# Fitting a nanobody to the side of a helical bundle

The side of a helical bundle offers a binder an awkward mixture of chemistry. At this site, on a bacterial four helix bundle protein, aromatic and aliphatic side chains lie among serines and charges of both signs. A nanobody must cover the greasy parts while leaving the polar groups with partners or access to water.

Target sequence: MKINKLEDIEAWQRARKLVQEIYRITARDGFSKDFGLRDQIRRAAVSIMSSIAEGFGRRSNREFANFLNYSHGSTAEVQSHFYVALDQSYIEKKTFNSLYKQCDEISRMVLSLSKYLRKK

Starting nanobody: QVQLQESGGGLVQPGGSLRLSCAASGDISKFLLMGWYRQSPGKQRELVATIFSNGRTFHVYSVKGRFTISRENAKNAWYLQMNSLKPEDTGVYYCHAWRIGSPDSWGQGTQVTVSS

Predicted structure:
Amino acid sequence: MKINKLEDIEAWQRARKLVQEIYRITARDGFSKDFGLRDQIRRAAVSIMSSIAEGFGRRSNREFANFLNYSHGSTAEVQSHFYVALDQSYIEKKTFNSLYKQCDEISRMVLSLSKYLRKK
Amino acid sequence: QVQLQESGGGLVQPGGSLRLSCAASGDISKFLLMGWYRQSPGKQRELVATIFSNGRTFHVYSVKGRFTISRENAKNAWYLQMNSLKPEDTGVYYCHAWRIGSPDSWGQGTQVTVSS
């Protein structure tokens, strides 16, 4: 796949959708009142988007790949926050499973793209 | 619906500088990203620079080191400082922003012309 624009990166588009979902669920009831967890998960989610974008702005494929690995780390941080949200009953198990899976999909995409870029 | 208005475009010689401003009609602290696009003659609109709510910035490689995006939440504005301008930078510059629950917001555009 030829990537000419930030918007052409599928993982970035998926991360944008995940951010929308996270802002929606963290605006609800008890979750919205846990300012600490709410703000932490929102910042980690935005970091997925910003890390992909920063990598795309770099000169080389190797640098881009490095930032994609950083975005994978931010995705794992979001997953860790979902466990806390589940334990506090801010989200139901069905919601947790769906969001966790979306994170897994993003992680697979950024790691796969990273691997591809390193071979070039 | 937040409205965006660009200013600061104009005609400048190669090597010169311009500072673009985007004024928003509402509270920009609620945007997750704010940025600048440009459209050169005969080409598609392309992203130039973005600032995210977490403060991190992105600049396309062709402008890195020459252009700097910044924001002032208190003034509901963000900026593009354009130094060392080249004829290739000629185009219409649009400010752009996105907040949760709304479509992307766009300004009307401001012309930047770099010509000797």
């Amino acid at each position: 796949m030829k990537i000419n624009k930030l918007e052409d990166i599928e993982a970035w588009q998926r991360a944008r959708k995940l951010v929308q979902e996270i802002y929606r669920i963290t605006a609800r009831d008890g979750f919205s009142k846990d300012f600490g967890l709410r703000d932490q998960i929102r910042r980690a989610a935005v970091s997925i988007m910003s890390s992909i974008a920063e990598g795309f702005g770099r000169r080389s494929n190797r640098e881009f790949a490095n930032f994609l690995n950083y975005s994978h780390g931010s995705t794992a941080e979001v997953q860790s926050h979902f466990y806390v949200a589940l334990d506090q009953s801010y989200i139901e198990k069905k919601t947790f499973n769906s969001l966790y899976k979306q994170c897994d999909e993003i992680s697979r995409m950024v790691l796969s793209l990273s691997k591809y870029l390193r071979k070039k | 619906q937040v409205q965006l208005q660009e200013s600061g475009g104009g005609l400048v010689q190669p090597g010169g500088s311009l500072r673009l401003s985007c004024a928003a009609s509402g509270d920009i602290s609620k945007f997750l990203l704010m940025g600048w696009y440009r459209q050169s003659p005969g080409k598609q609109r392309e992203l130039v620079a973005t600032i995210f709510s977490n403060g991190r910035t992105f600049h396309v490689y062709s402008v890195k080191g020459r252009f700097t995006i910044s924001r002032e939440n208190a003034k509901n504005a963000w900026y593009l400082q354009m130094n060392s301008l080249k004829p290739e930078d000629t185009g219409v510059y649009y400010c752009h922003a996105w907040r949760i629950g709304s479509p992307d917001s766009w300004g009307q555009g401001t012309q930047v012309t770099v010509s000797s």

Residues are numbered sequentially along each chain, without an antibody numbering scheme. All structures and changes in binding described here came from computation, not experiment.

At the start, the nanobody's CDR1 loop met the target's W12 and Y23, CDR2 lay along target residues 49 to 57, and CDR3 reached the target's R16, Q20 and Y23. Framework residues added contacts with the target's L6, E7 and R59. At each step, a script made one or more replacements in the working design, the best nanobody so far, and the variant was compared with it.

## 1. Position 98

Replacing W with F at position 98 gave a far poorer predicted binder. This CDR3 tryptophan had rested against the target's R16 and Q20, and without it the nanobody could not be placed reliably. The broad indole probably covered those long side chains in a way that a smaller ring could not. W98 stayed.

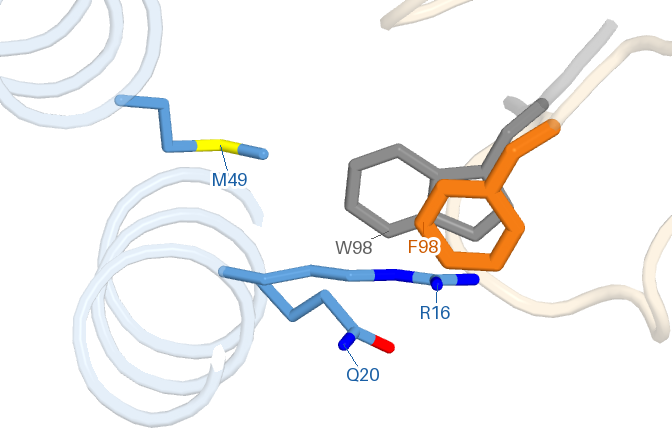
W to F at position 98 beside target R16, Q20 and M49, with the old side chain gray, the new one orange and target residues blue. Here and below, any dashes link polar atoms that lie close in one sampled model; the text goes by what most predictions agree on, which may be fewer bonds.

## 2. Positions 32 and 54

With L to K at position 32 and N to R at position 54, the variant was a much poorer predicted binder. In CDR1, L32 had leaned on the target's Y23, while N54 in CDR2 had hydrogen-bonded to the target's S50. No dependable binding mode remained. Either long, positive side chain might have been hard to accommodate, and both were discarded.

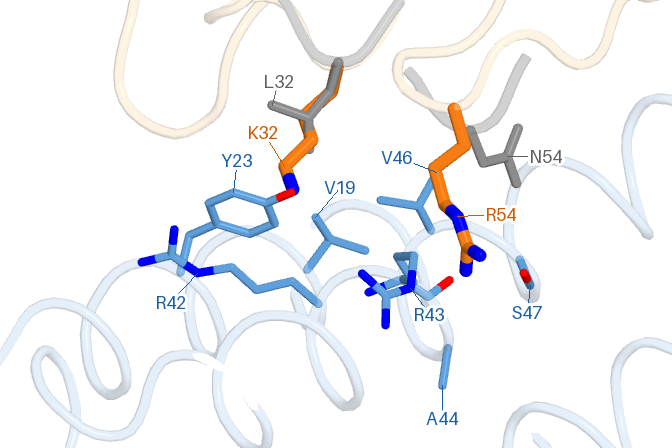
L to K at 32 and N to R at 54, overlaid on the earlier pose near target Y23, R43, V46 and S47.

## 3. Position 33

Changing L to W at position 33 made the nanobody a far poorer predicted binder. The CDR1 leucine had sat against the target's W12, and the variant's placement was uncertain. Two aromatic rings can stack well, but only given room, which this spot probably lacked. Leucine was retained.

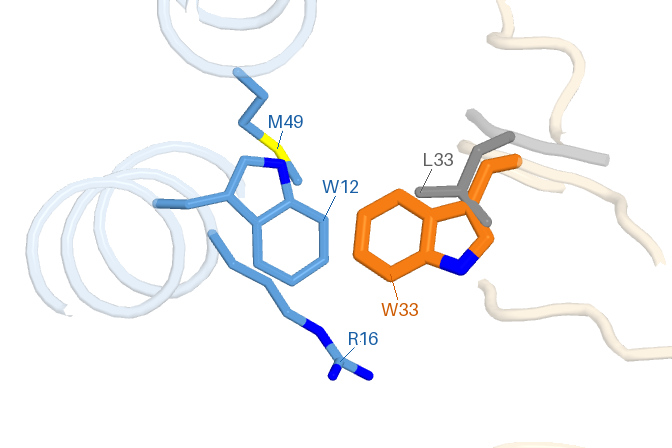
L to W at position 33, with target W12, R16 and M49.

## 4. Positions 32 and 53

L to M at position 32, together with S to V at position 53, produced an essentially equal predicted binder. M32 met the target's Y23 as leucine had. In CDR2, S53 had only grazed the target's V46, whereas valine made a proper nonpolar contact with it. That added contact brought no net gain in this pairing, and the working design stood.

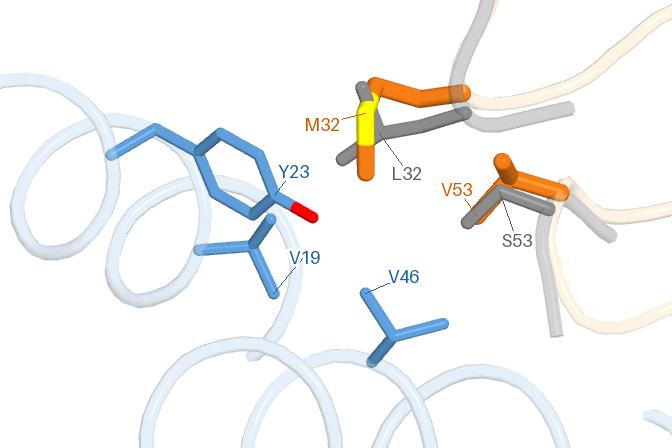
L to M at 32 and S to V at 53, with target V19, Y23 and V46.

## 5. Position 52

A poorer predicted binder came from F to W at position 52. The CDR2 phenylalanine had covered the target's M49, S50 and A53. Tryptophan kept these contacts and reached the target's W12, while the nanobody's F58 and W98 picked up the target's E54 and M49, respectively. These additions do not explain the loss, although the larger ring may have fitted with some strain. F52 stayed.

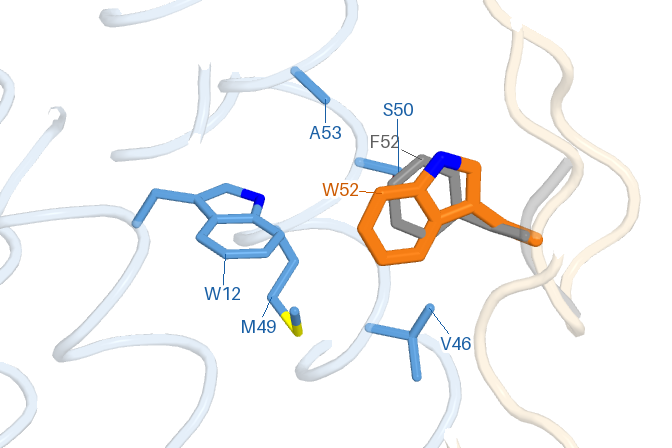
F to W at position 52, among target W12, V46, M49, S50 and A53.

## 6. Position 52

The replacement of F by L at position 52 yielded a far poorer predicted binder. Where phenylalanine had spanned the target's M49, S50 and A53, leucine supported no trustworthy pose. Taken with step 5, this suggested that hydrophobicity alone was insufficient and that the patch suited a flat ring of phenylalanine's size. It was kept.

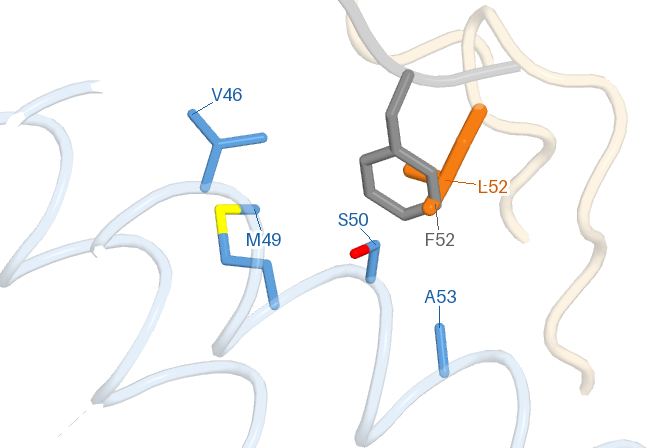
F to L at position 52, with target V46, M49, S50 and A53.

## 7. Positions 54, 58 and 100

This step combined N to D at position 54, F to N at position 58 and I to P at position 100, and the result was a better predicted binder. D54 preserved the hydrogen bond to the target's S50, and P100 in CDR3 still touched the target's Q20 and Y23. N58, in CDR2, retained the target's A53 but gave up the ring's packing against F56 and G57. Nearby, the nanobody's R56 gained a hydrogen bond to the target's S47 and closer packing with E54.

A carboxylate can accept a strong hydrogen bond from serine, and proline can stiffen a loop, but no replacement could be credited alone. All three entered the working design.

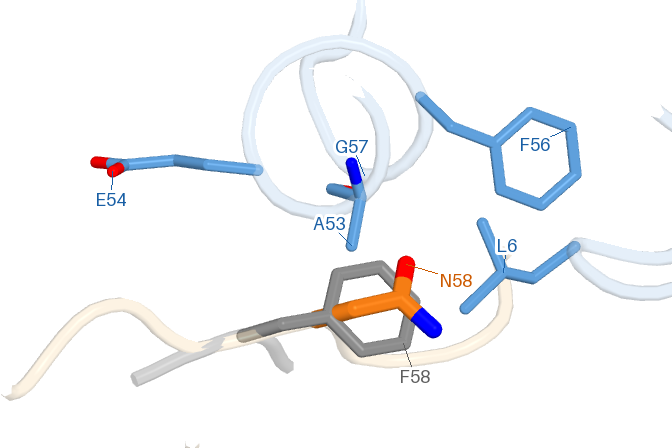
F to N at position 58, with target L6, A53, E54, F56 and G57.

## 8. Positions 54, 56 and 57

D to L at position 54, R to L at position 56 and T to K at position 57 together made a much poorer predicted binder. Within CDR2, D54 had bonded to the target's S50, R56 had bonded to its S47 and formed a salt bridge with its E54, and T57 had merely brushed E54. The variant had no credible placement. Leucine side chains can supply none of those polar interactions, a plausible cause of the loss. None of the replacements was adopted.

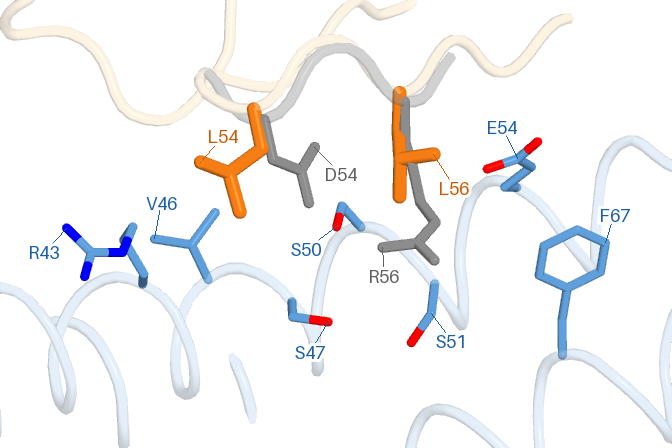
D to L at 54 and R to L at 56, superimposed on the earlier pose by target S47, S50, S51 and E54.

## 9. Position 53

The nanobody became a far poorer predicted binder with S to R at position 53. Serine had only skimmed the target's V46, yet arginine left the binding mode unresolved. Since valine had been tolerated in step 4, the likely trouble was arginine's length or charge beside a nonpolar surface. Serine remained.

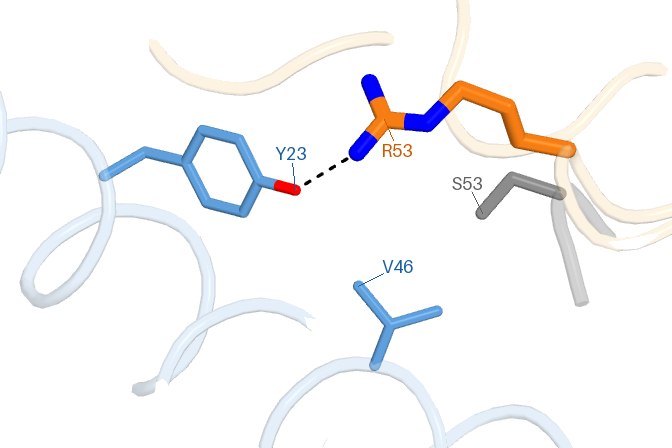
S to R at position 53, with target Y23 and V46.

## 10. Positions 56 and 57

Pairing R to T at position 56 with T to S at position 57 gave a far poorer predicted binder. Besides its polar bonds to the target's S47 and E54, R56 had lain along S50, S51 and Y70. No reliable complex emerged. Threonine is short and uncharged, so the loss of arginine seemed a likelier cause than the mild change at 57, though neither was tested alone. Both were dropped.

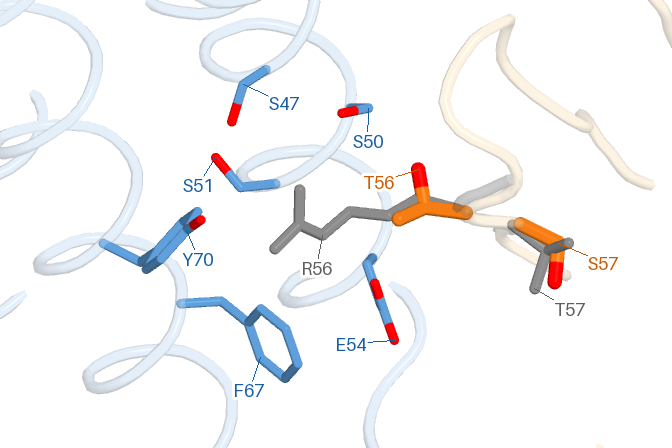
R to T at 56 and T to S at 57, laid over the earlier pose near target S47, S50, S51, E54 and Y70.

## 11. Position 32

L to I at position 32 made the nanobody a better predicted binder. Leucine by now touched the target's Y23 and V46, and isoleucine touched the same residues, while the nanobody's D54 gained contact with V46. Branching closer to the backbone may have improved the fit or steadied CDR1, although the contacts alone did not establish why. I32 joined the working design.

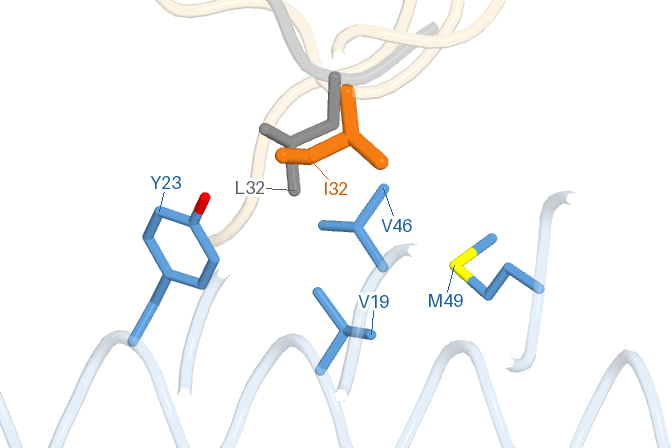
L to I at position 32, among target V19, Y23, V46 and M49.

## 12. Positions 52 and 56

Combining F to S at position 52 with R to F at position 56 led to a much poorer predicted binder. F52 had been covering the target's W12, M49, S50 and A53, and R56 had been paired with its E54. The variant could not be positioned with confidence. It had lost both a nonpolar cover and a complementary charge, either of which might have mattered. The working design was unchanged.

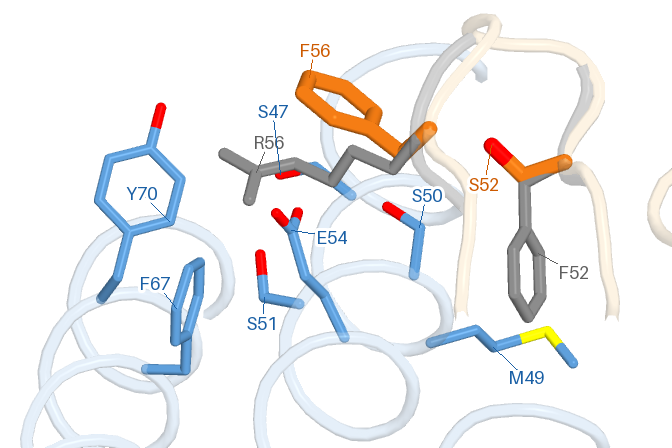
F to S at 52 and R to F at 56, mapped onto the earlier pose beside target M49, S50, E54 and Y70.

## 13. Positions 54, 100 and 104

After D to I at position 54, P to I at position 100 and D to N at position 104, the nanobody was a far poorer predicted binder. I54 touched the target's R43, V46 and S47 but lost the hydrogen bond to S50. I100 added the target's V19 to Q20 and Y23. In CDR3, the salt bridge from D104 to the target's R16 became a hydrogen bond from neutral N104.

Elsewhere, the nanobody's L47, F52 and N58 gained packing, but N58 lost a hydrogen bond to the backbone of the target's G57. The extra packing apparently could not repay the weakened polar interactions, and the variant was set aside.

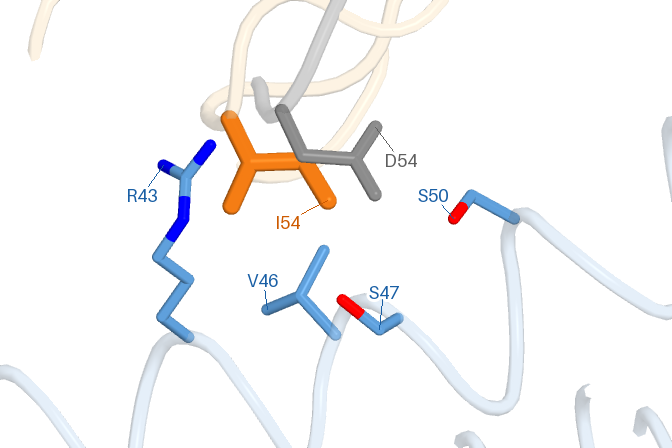
D to I at position 54, with target R43, V46, S47 and S50.

## 14. Positions 30 and 58

A better predicted binder resulted from K to R at position 30 with N to F at position 58. Neither residue at 30, in CDR1, made lasting contact with the target. The restored F58 traded asparagine's backbone hydrogen bond for packing across the target's L6, A53, F56 and G57, and the framework's L47 gained contact with the target's E7.

The ring was the more plausible contributor, though it was not isolated. If so, step 7 may have improved despite its replacement at 58. R30 and F58 were both carried forward.

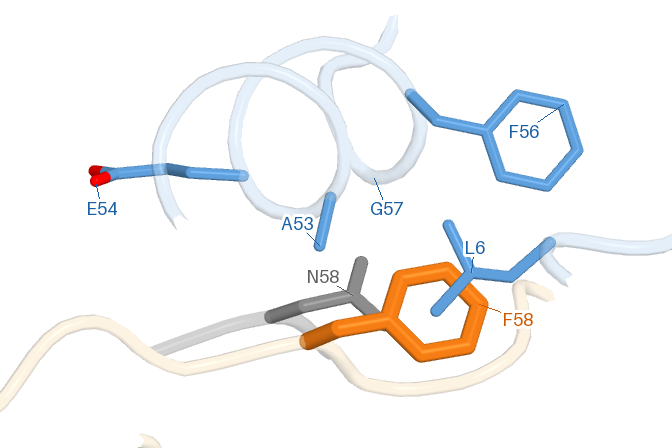
N to F at position 58, with target L6, A53, E54, F56 and G57.

## 15. Positions 58 and 104

F to D at position 58 and D to W at position 104 produced a far poorer predicted binder. F58 had covered the largely nonpolar patch around the target's A53 and F56, and D104 had paired with its R16. The variant found no convincing pose. A charge now stood where a ring had fitted, and a ring where a charge had fitted, so either could have been responsible. Neither was kept.

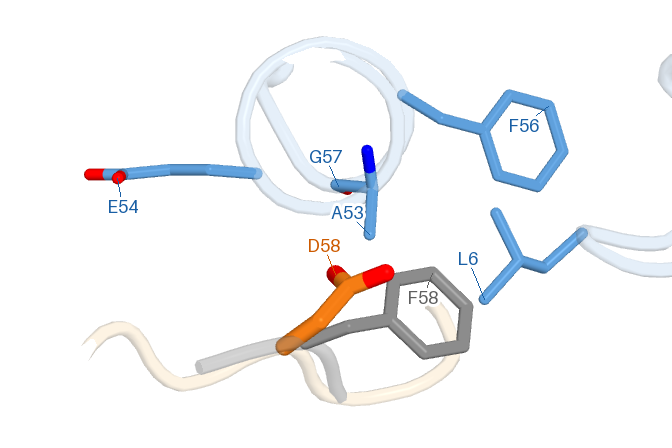
F to D at position 58, overlaid on the earlier pose with target L6, A53, E54, F56 and G57.

## 16. Position 104

On its own, D to W at position 104 also gave a far poorer predicted binder. Aspartate had formed a salt bridge to the target's R16, and with tryptophan the placement was again unreliable. Lost charge, added bulk or both could explain this. Because this replacement sufficed for a large loss, step 15 said little about aspartate at 58. D104 stayed.

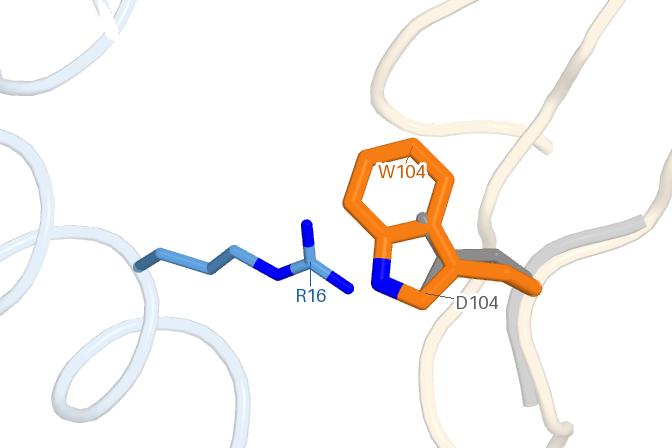
D to W at position 104, beside target R16.

## What the target wants from a binder

The best design overall came from step 14 and was a far better predicted binder than the starting nanobody, with a confidently modelled interface. It carried K to R at position 30, L to I at position 32, N to D at position 54 and I to P at position 100.

Final nanobody: QVQLQESGGGLVQPGGSLRLSCAASGDISRFILMGWYRQSPGKQRELVATIFSDGRTFHVYSVKGRFTISRENAKNAWYLQMNSLKPEDTGVYYCHAWRPGSPDSWGQGTQVTVSS

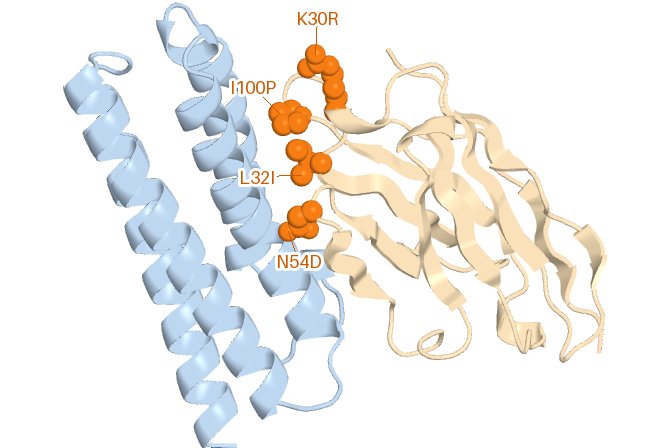
The final complex, with the target pale blue, the nanobody pale orange and side chains that differ from the start as orange spheres.

The predictions favored closely sized nonpolar side chains on the nanobody: isoleucine at 32 against the target's Y23 and V46, leucine at 33 against W12, phenylalanine at 52 over M49 and A53, and tryptophan at 98 against R16 and Q20. Phenylalanine at 58 and proline at 100 were also favored, though only within combinations.

They also favored matched polar partners: aspartate at 104 for the target's R16 and, on evidence from combined replacements, arginine at 56 for E54 and the neighboring serines, with a small hydrogen-bond acceptor at 54 for S50. Framework contacts from Y37, L47, Y61 and K64 completed the interface but went untested.

The predictions argued against resizing the rings at 52 and 98, putting tryptophan at 33 or arginine at 53, and exchanging polar partners for hydrophobic bulk, even when that bulk touched more of the target.